# Mutations in a minibinder against a Symmachiella BON domain protein

The target was a BON domain protein from Symmachiella, possibly a single domain of it.

Target sequence: MPGLVREDRKRNRLNSRDAEIEESVLENLRATSISFGESIACQCQDGRLVLTGTLPSYYHKQLAQEIAGQVEGVRVVINQIQVDFAKSSRPR

Starting binder: SKLEKALKEFKELRKRLGYKPTKESEEFLDIAAEIMKKYEGKVITEKEFDKIVKELVKEFLKKKGIPESEAKKYTDSAANVLFAFLRFLQNQ

Here is the predicted structure of the unmutated complex.
């Protein structure tokens, strides 16, 4: 079972640092747009950041990835945000 | 052209930063540069970005003989590459 101990170390090692990264990413996203803050969630493990949610355009999806990648400690962004053009008609 | 020079510089920059080119990403960039010739000197809006992504994917599918029904498989990759190239052009 090689690798089991390594996975445990990753999980133990990351609880507070990853939480700080997640908080910074979400803060920066909210500062850019209220709809980012309402529409995007993230999870970070060992600097690997996964973005999820729904945005109204490919432009917004890529912008969210750019903002997240600028946060210190983020080594890679895995962008799983879905694009749904129906959201572009929301009042705001 | 200036855009072709910028494309060459961008490809060299990606190599220096450790990005590994794939046939797909290289072809997206070549097509993107051709499409962007008609947008030279213009500010690219959110709507125009999404339109260019669709044009890019359409041209890629046509060149590869892939049905348009498969477009969703390539749209995220095309958007990612286009966004990176446009950010490079903006920072010139």
């Amino acid at each position: 079972m090689p690798g089991l101990v390594r996975e445990d170390r990753k999980r133990n090692r990351l609880n507070s640092r990853d939480a700080e990264i997640e908080e910074s990413v979400l803060e920066n996203l909210r500062a850019t747009s209220i709809s980012f803050g309402e529409s995007i969630a993230c999870q970070c493990q060992d600097g690997r950041l996964v973005l999820t949610g729904t945005l109204p355009s490919y432009y917004h999806k890529q912008l969210a990835q750019e903002i997240a990648g600028q946060v210190e400690g983020v080594r890679v962004v895995i962008n799983q945000i879905q694009v749904d053009f129906a959201k572009s008609s929301r009042p705001r | 052209s200036k855009l072709e020079k910028a494309l060459k510089e961008f490809k060299e920059l990606r190599k220096r930063l450790g990005y590994k080119p794939t046939k797909e990403s290289e072809e997206f960039l070549d097509i993107a540069a051709e499409i962007m010739k008609k947008y030279e000197g213009k500010v690219i809006t959110e709507k125009e970005f999404d339109k260019i992504v669709k044009e890019l994917v359409k041209e890629f599918l046509k060149k590869k003989g892939i049905p348009e029904s498969e477009a969703k498989k390539y749209t995220d990759s095309a958007a990612n590459v286009l966004f990176a190239f446009l950010r490079f052009l903006q920072n010139q």

All structures and outcomes here were computed, and none comes from a binding measurement.

## Binder helix 4 and the target helix

The first candidate, Phe83→Ser + Arg87→Asn, was predicted to impair binding severely. In the starting binder, Phe83 on helix 4 lay against target Tyr59, Gln62, Leu63 and Glu66, while Arg87, a turn further along, formed a salt bridge with Glu66. The candidate could not be placed reliably on the target. Serine offers little of the ring's surface and asparagine has no charge, so either loss may have been responsible.

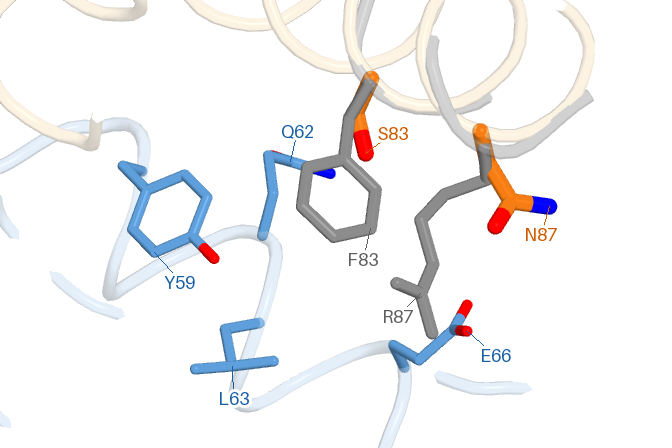
Phe83→Ser + Arg87→Asn laid onto the earlier pose near target Tyr59, Gln62, Leu63 and Glu66, with old side chains gray, new ones orange and target residues blue. Dashes in these pictures mark polar contacts in a single prediction; a bond that most other predictions lack is treated as absent in the text.

Thr75→Leu + Asn80→Ala was expected to enhance affinity. On helix 4, Leu75 kept the contact that threonine had made with target Tyr58. Asn80 had only grazed target Gln62 and Gln65, and alanine grazed Gln62 alone. Leucine may present a better nonpolar surface to the tyrosine ring, and both new residues favor helices, but their effects could not be separated. This candidate became the parent, the design on which further mutations were made.

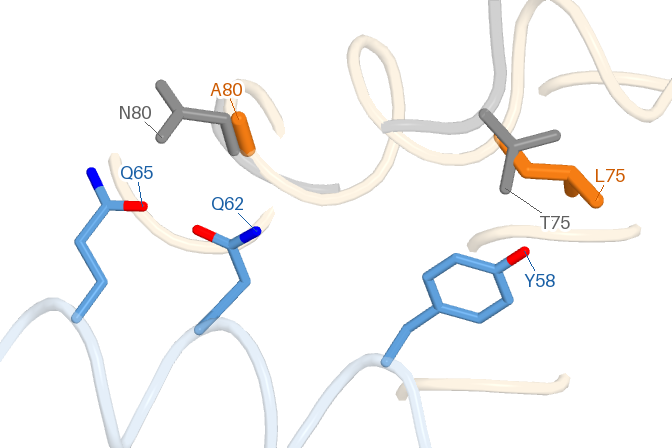
Thr75→Leu + Asn80→Ala with target Tyr58, Gln62 and Gln65.

## Around target Tyr58 and Lys61

With Asp50→Trp + Ala79→Asn, predicted binding was greatly reduced. The parent's Asp50, on helix 3, sat against target Ser57 and Tyr58 and hydrogen-bonded to the backbone of Tyr58 and Tyr59. Those residues begin a helix, where exposed backbone NH groups suit a carboxylate, a partner that tryptophan cannot supply. Asparagine also added polar bulk where Ala79 had touched Tyr58. No dependable complex emerged.

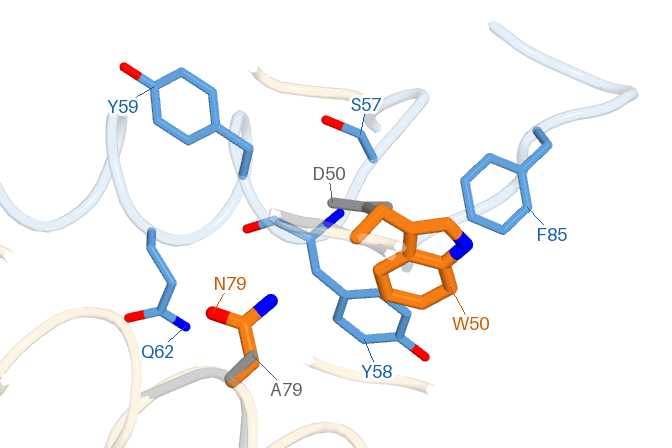
Asp50→Trp + Ala79→Asn laid onto the earlier pose, with target Ser57, Tyr58, Tyr59, Gln62 and Phe85.

Asp76→Val + Ala80→Gln ranked far worse than the parent. Asp76 on helix 4 had formed a salt bridge with target Lys61, whereas valine merely rested against the lysine. Gln80 made fuller contact with target Gln62 than alanine had, but binder Arg87 lost its packing against Glu66. The added contact apparently did not make up for what was lost.

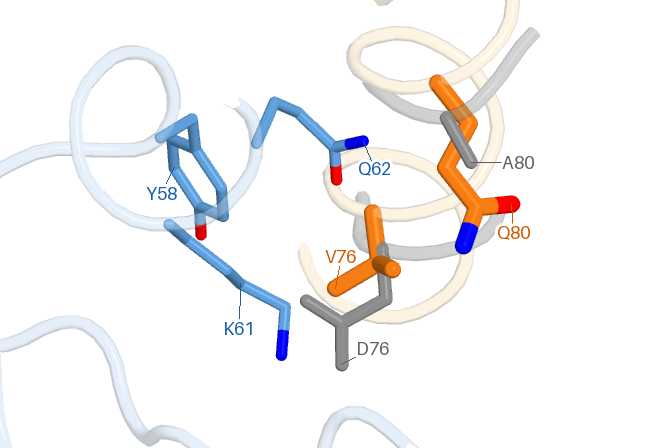
Asp76→Val + Ala80→Gln with target Tyr58, Lys61 and Gln62.

Glu46→Met + Asp76→Leu was expected to reduce affinity sharply. In the parent, Glu46 on helix 3 lay against target Tyr59 and His60 and hydrogen-bonded to the histidine. Two nonpolar replacements removed the groups that made this bond and the Lys61 salt bridge, and the binder's position became uncertain. Neither mutation could be blamed alone.

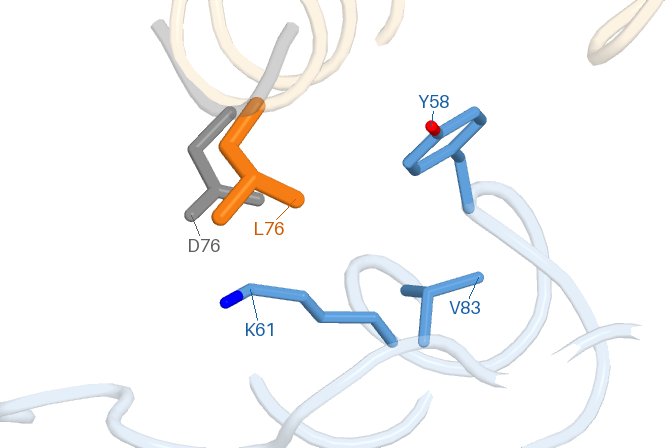
Asp76→Leu with target Tyr58, Lys61 and Val83.

Asp76→Asn + Ala79→Gly also ranked much worse. Asparagine still reached target Lys61, but through a neutral hydrogen bond in place of the salt bridge. Gly79 lost alanine's contact with target Tyr58 and only brushed Gln62. These small changes removed a charge and a methyl group, and glycine may have loosened helix 4 as well.

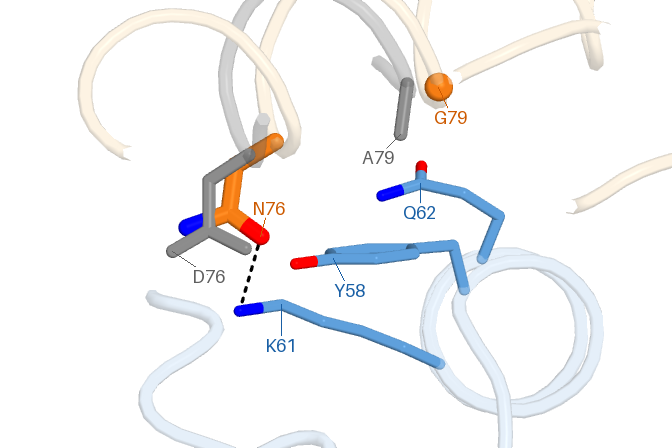
Asp76→Asn + Ala79→Gly with target Tyr58, Lys61 and Gln62.

For Glu46→Phe + Ala79→Gln, the prediction was a large loss of binding. Phenylalanine could not reproduce the hydrogen bond to target His60, and glutamine put a long polar chain where a methyl group had met Tyr58. Crowding at either site was plausible, though no well-defined complex was available to show it.

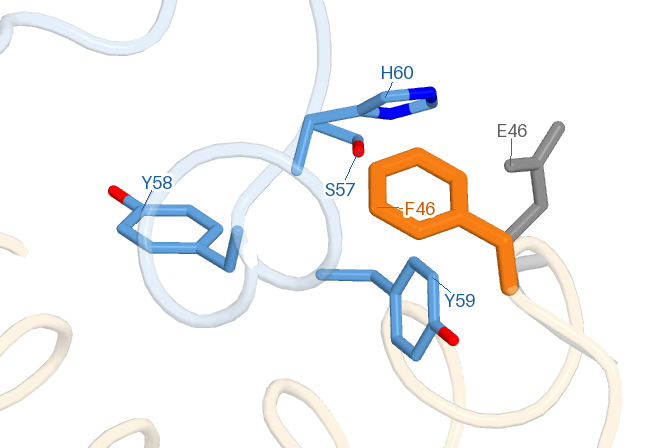
Glu46→Phe laid onto the earlier pose, with target Ser57, Tyr58, Tyr59 and His60.

## Binder helix 3 and the target's tyrosine pair

Glu46→Lys + Phe49→Asn was predicted to impair binding heavily. The parent's Phe49 on helix 3 nestled against target Tyr58 and Tyr59, two aromatic partners that a small amide would cover poorly. Lysine meanwhile reversed the charge next to target His60. The candidate found no convincing position on the target.

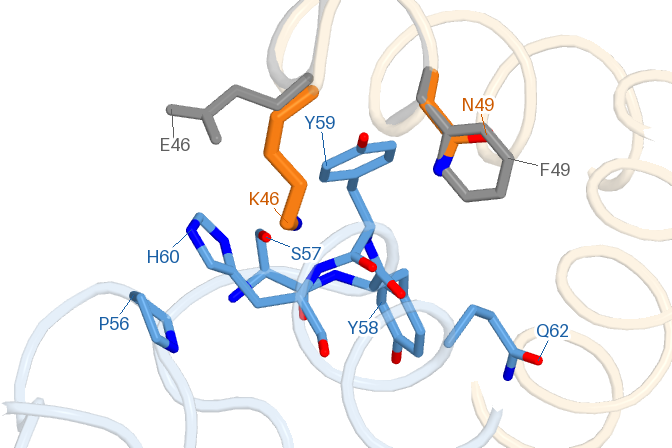
Glu46→Lys + Phe49→Asn laid onto the earlier pose, with target Pro56, Ser57, Tyr58, Tyr59, His60 and Gln62.

Predicted binding fell steeply with Asp50→Ser + Leu75→Thr. Both positions had touched target Tyr58, and the candidate yielded no reliable complex. Threonine at 75 had been compatible with a defined interface in the starting binder, so suspicion fell mainly on Ser50. Serine can accept hydrogen bonds, but it is shorter than aspartate and uncharged, and probably engaged the target backbone less well.

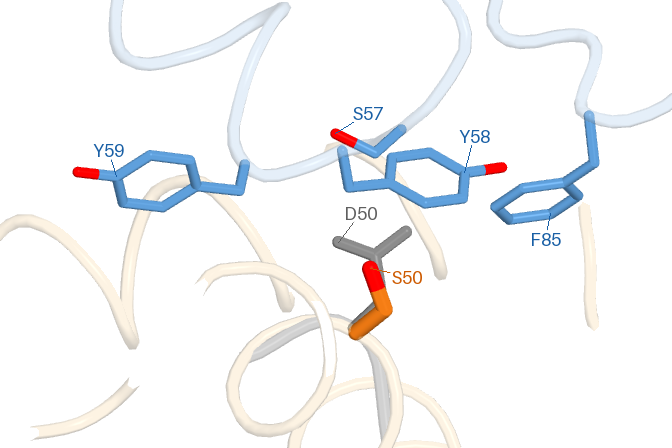
Asp50→Ser laid onto the earlier pose, with target Ser57, Tyr58, Tyr59 and Phe85.

Phe49→Lys + Asp50→Asn ranked far below the parent. The binder adopted a different pose, in which neither new residue kept a consistent contact with the target. The ring against target Tyr58 and Tyr59 and the carboxylate at their backbone had gone together, suggesting that this pair of binder residues helped set the orientation.

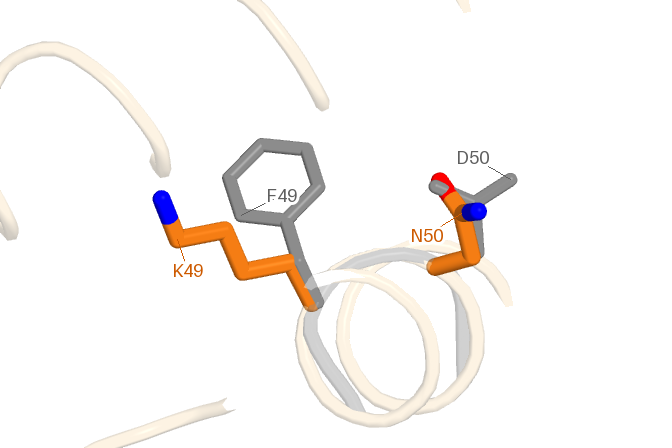
Phe49→Lys + Asp50→Asn with the old binder laid onto the new pose, where no target residue is close enough to be drawn.

Phe49→Met + Phe83→Leu was expected to reduce affinity greatly. Both phenylalanines had touched target Tyr59, with Phe49 also reaching Tyr58 and Phe83 extending over Gln62, Leu63 and Glu66. Although both replacements were hydrophobic, the model gave no trustworthy arrangement. At least one site seemed to need the size or flat shape of a ring.

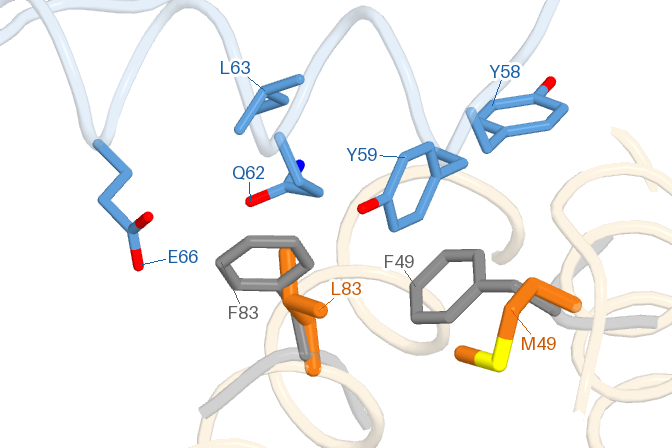
Phe49→Met + Phe83→Leu laid onto the earlier pose, with target Tyr58, Tyr59, Gln62, Leu63 and Glu66.

Phe49→Leu + Asp76→Glu likewise ranked much worse, with the binder's placement unresolved. Leucine kept nonpolar character at the position facing the target tyrosines, and glutamate kept the charge at the position facing Lys61. Both changed shape or reach, however, which suggested that retaining the chemical class was not enough.

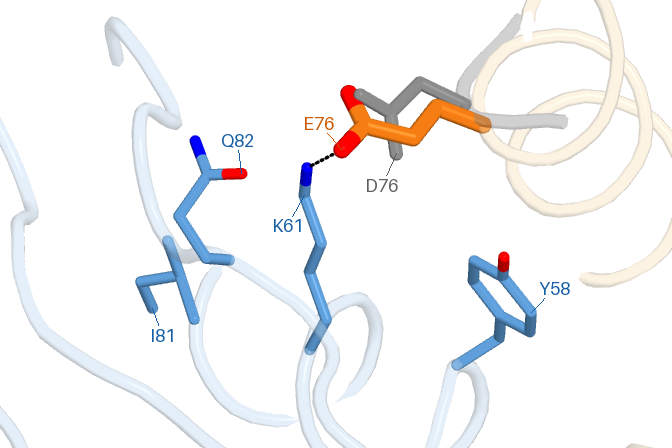
Asp76→Glu with target Tyr58, Lys61, Ile81 and Gln82.

## The flanks of the interface

Leu75→Glu + Arg87→His was predicted to weaken binding considerably. Glu75 stayed against target Tyr58 and even gained a hydrogen bond to it. The parent's Arg87 had both leaned on target Glu66 and formed a salt bridge with it, whereas the shorter, mostly neutral histidine scarcely reached it. Losing that charge pair, or placing a carboxylate against the tyrosine, may have outweighed the new bond.

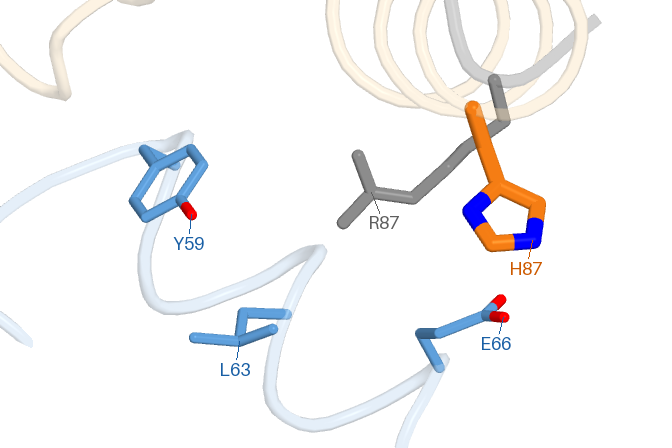
Arg87→His with target Tyr59, Leu63 and Glu66.

With Leu75→Trp + Asp76→Val, predicted binding was again far weaker. Tryptophan maintained contact with target Tyr58, but valine once more traded the Lys61 salt bridge for simple packing. Binder Lys54 on helix 3 also lost its contact with target Phe85. The missing charge was a likely contributor, and the bulky indole may have shifted the fit.

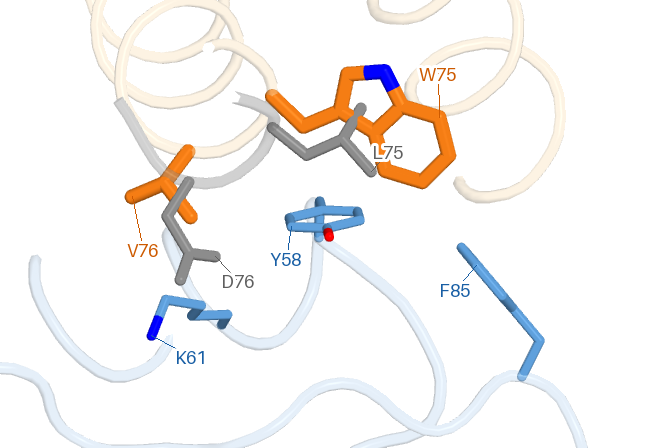
Leu75→Trp + Asp76→Val with target Tyr58, Lys61 and Phe85.

Glu46→Asn + Arg87→Val ranked far worse. Asn46 remained against target Tyr59 and His60 without the hydrogen bond to the histidine. Val87, short and uncharged, made no lasting contact with the target, so the Glu66 salt bridge disappeared. Polar interactions had been removed at two separate sites, leaving the cost of each unknown.

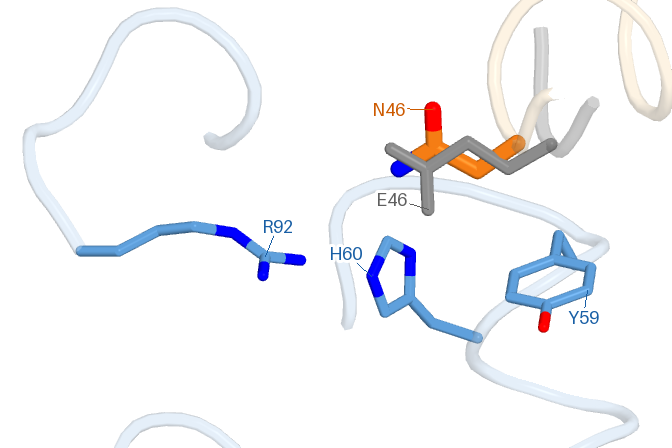
Glu46→Asn with target Tyr59, His60 and Arg92.

A large drop in affinity was expected for Asp50→His + Ala80→Val. Histidine put a ring where aspartate had bonded to the backbone of target Tyr58 and Tyr59, and no credible complex formed. Ala80 had only skimmed target Gln62, making position 50 the likelier cause, although valine is also less suited to a helix.

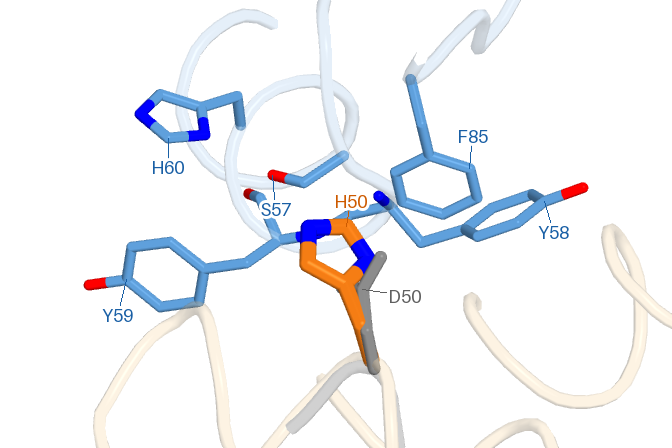
Asp50→His laid onto the earlier pose, with target Ser57, Tyr58, Tyr59, His60 and Phe85.

Leu7→Ala + Glu46→Pro was predicted to improve binding. Position 7, on helix 1, had no sustained target contact before or after. Pro46 kept the packing against target Tyr59 and His60 but gave up the hydrogen bond, which was therefore dispensable in this combination. Proline's compact ring may fit these side chains well or steady the local backbone, but the contacts did not explain the gain, and Ala7 could have acted indirectly. Both mutations were carried forward in the new parent.

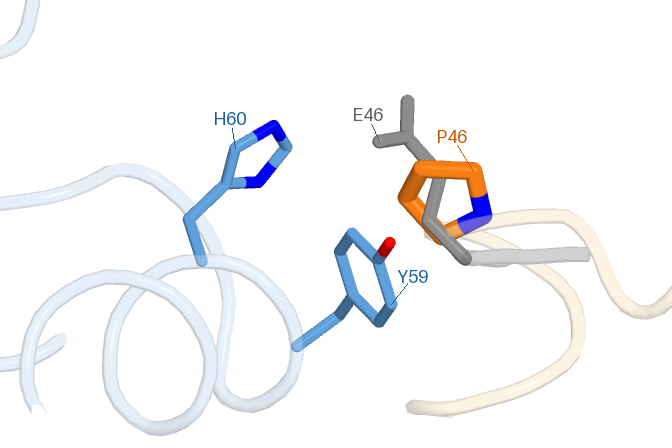
Glu46→Pro with target Tyr59 and His60.

Asp76→Glu + Ala79→Val ranked worse than this parent. Despite keeping its charge, Glu76 held no stable contact with the target, and the Lys61 salt bridge was lost. Val79 touched target Gln62 in addition to Tyr58, which did not rescue the candidate. Glutamate's extra methylene may have misplaced the carboxylate, or valine's bulk may have altered the approach of helix 4.

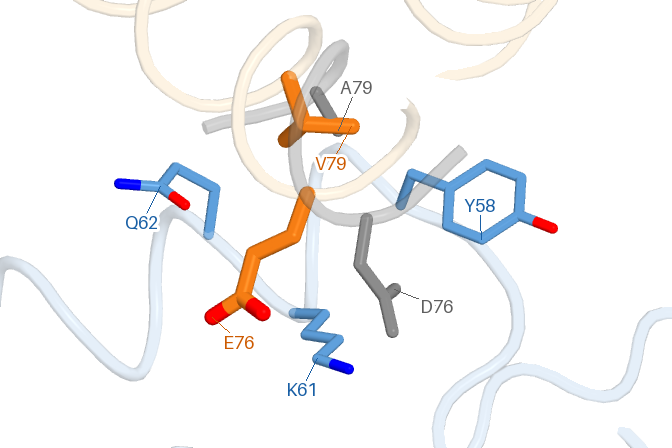
Asp76→Glu + Ala79→Val with target Tyr58, Lys61 and Gln62.

Asp50→His + Arg87→Trp was predicted to impair binding drastically. The mutations removed the carboxylate that bonded to the target backbone and the positive charge that paired with target Glu66. Aromatic rings probably replaced neither function, and the binder could no longer be positioned with confidence.

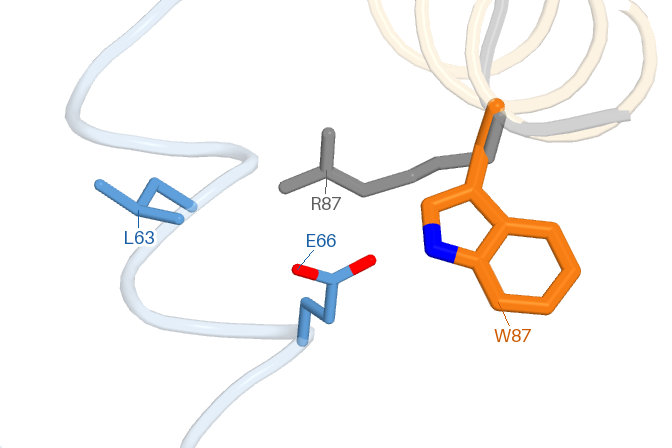
Arg87→Trp laid onto the earlier pose, with target Leu63 and Glu66.

## What this target wants from a binder

The best design carried Leu7→Ala + Glu46→Pro + Thr75→Leu + Asn80→Ala. It ranked far better than the starting binder, and its interface was predicted with confidence.

Final binder: SKLEKAAKEFKELRKRLGYKPTKESEEFLDIAAEIMKKYEGKVITPKEFDKIVKELVKEFLKKKGIPESEAKKYLDSAAAVLFAFLRFLQNQ

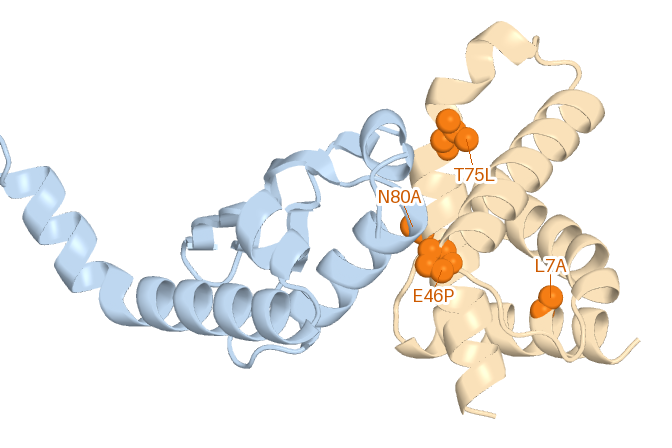
The whole final complex, with the target pale blue, the binder pale orange and side chains that differ from the start shown as orange spheres.

The predictions favored close packing by binder helices 3 and 4 around target Tyr58 and Tyr59. Aromatic rings were preferred at binder position 49, against both tyrosines, and at 83, across Tyr59, Gln62, Leu63 and Glu66. Leucine at 75 and a small alanine at 79 completed the cover of Tyr58. At the margins, proline at 46 suited Tyr59 and His60, alanine sufficed at 80, and Lys54 rested on target Phe85.

They also favored precisely placed charges on the binder: Asp50 at the backbone of target Tyr58 and Tyr59, Asp76 opposite Lys61, and Arg87 opposite Glu66. Because mutations always came in pairs, these preferences were inferred from recurring patterns. The predictions argued against neutralizing those charges, lengthening Asp76, replacing the phenylalanines even with other hydrophobic residues, and enlarging Ala79 or reducing it to glycine.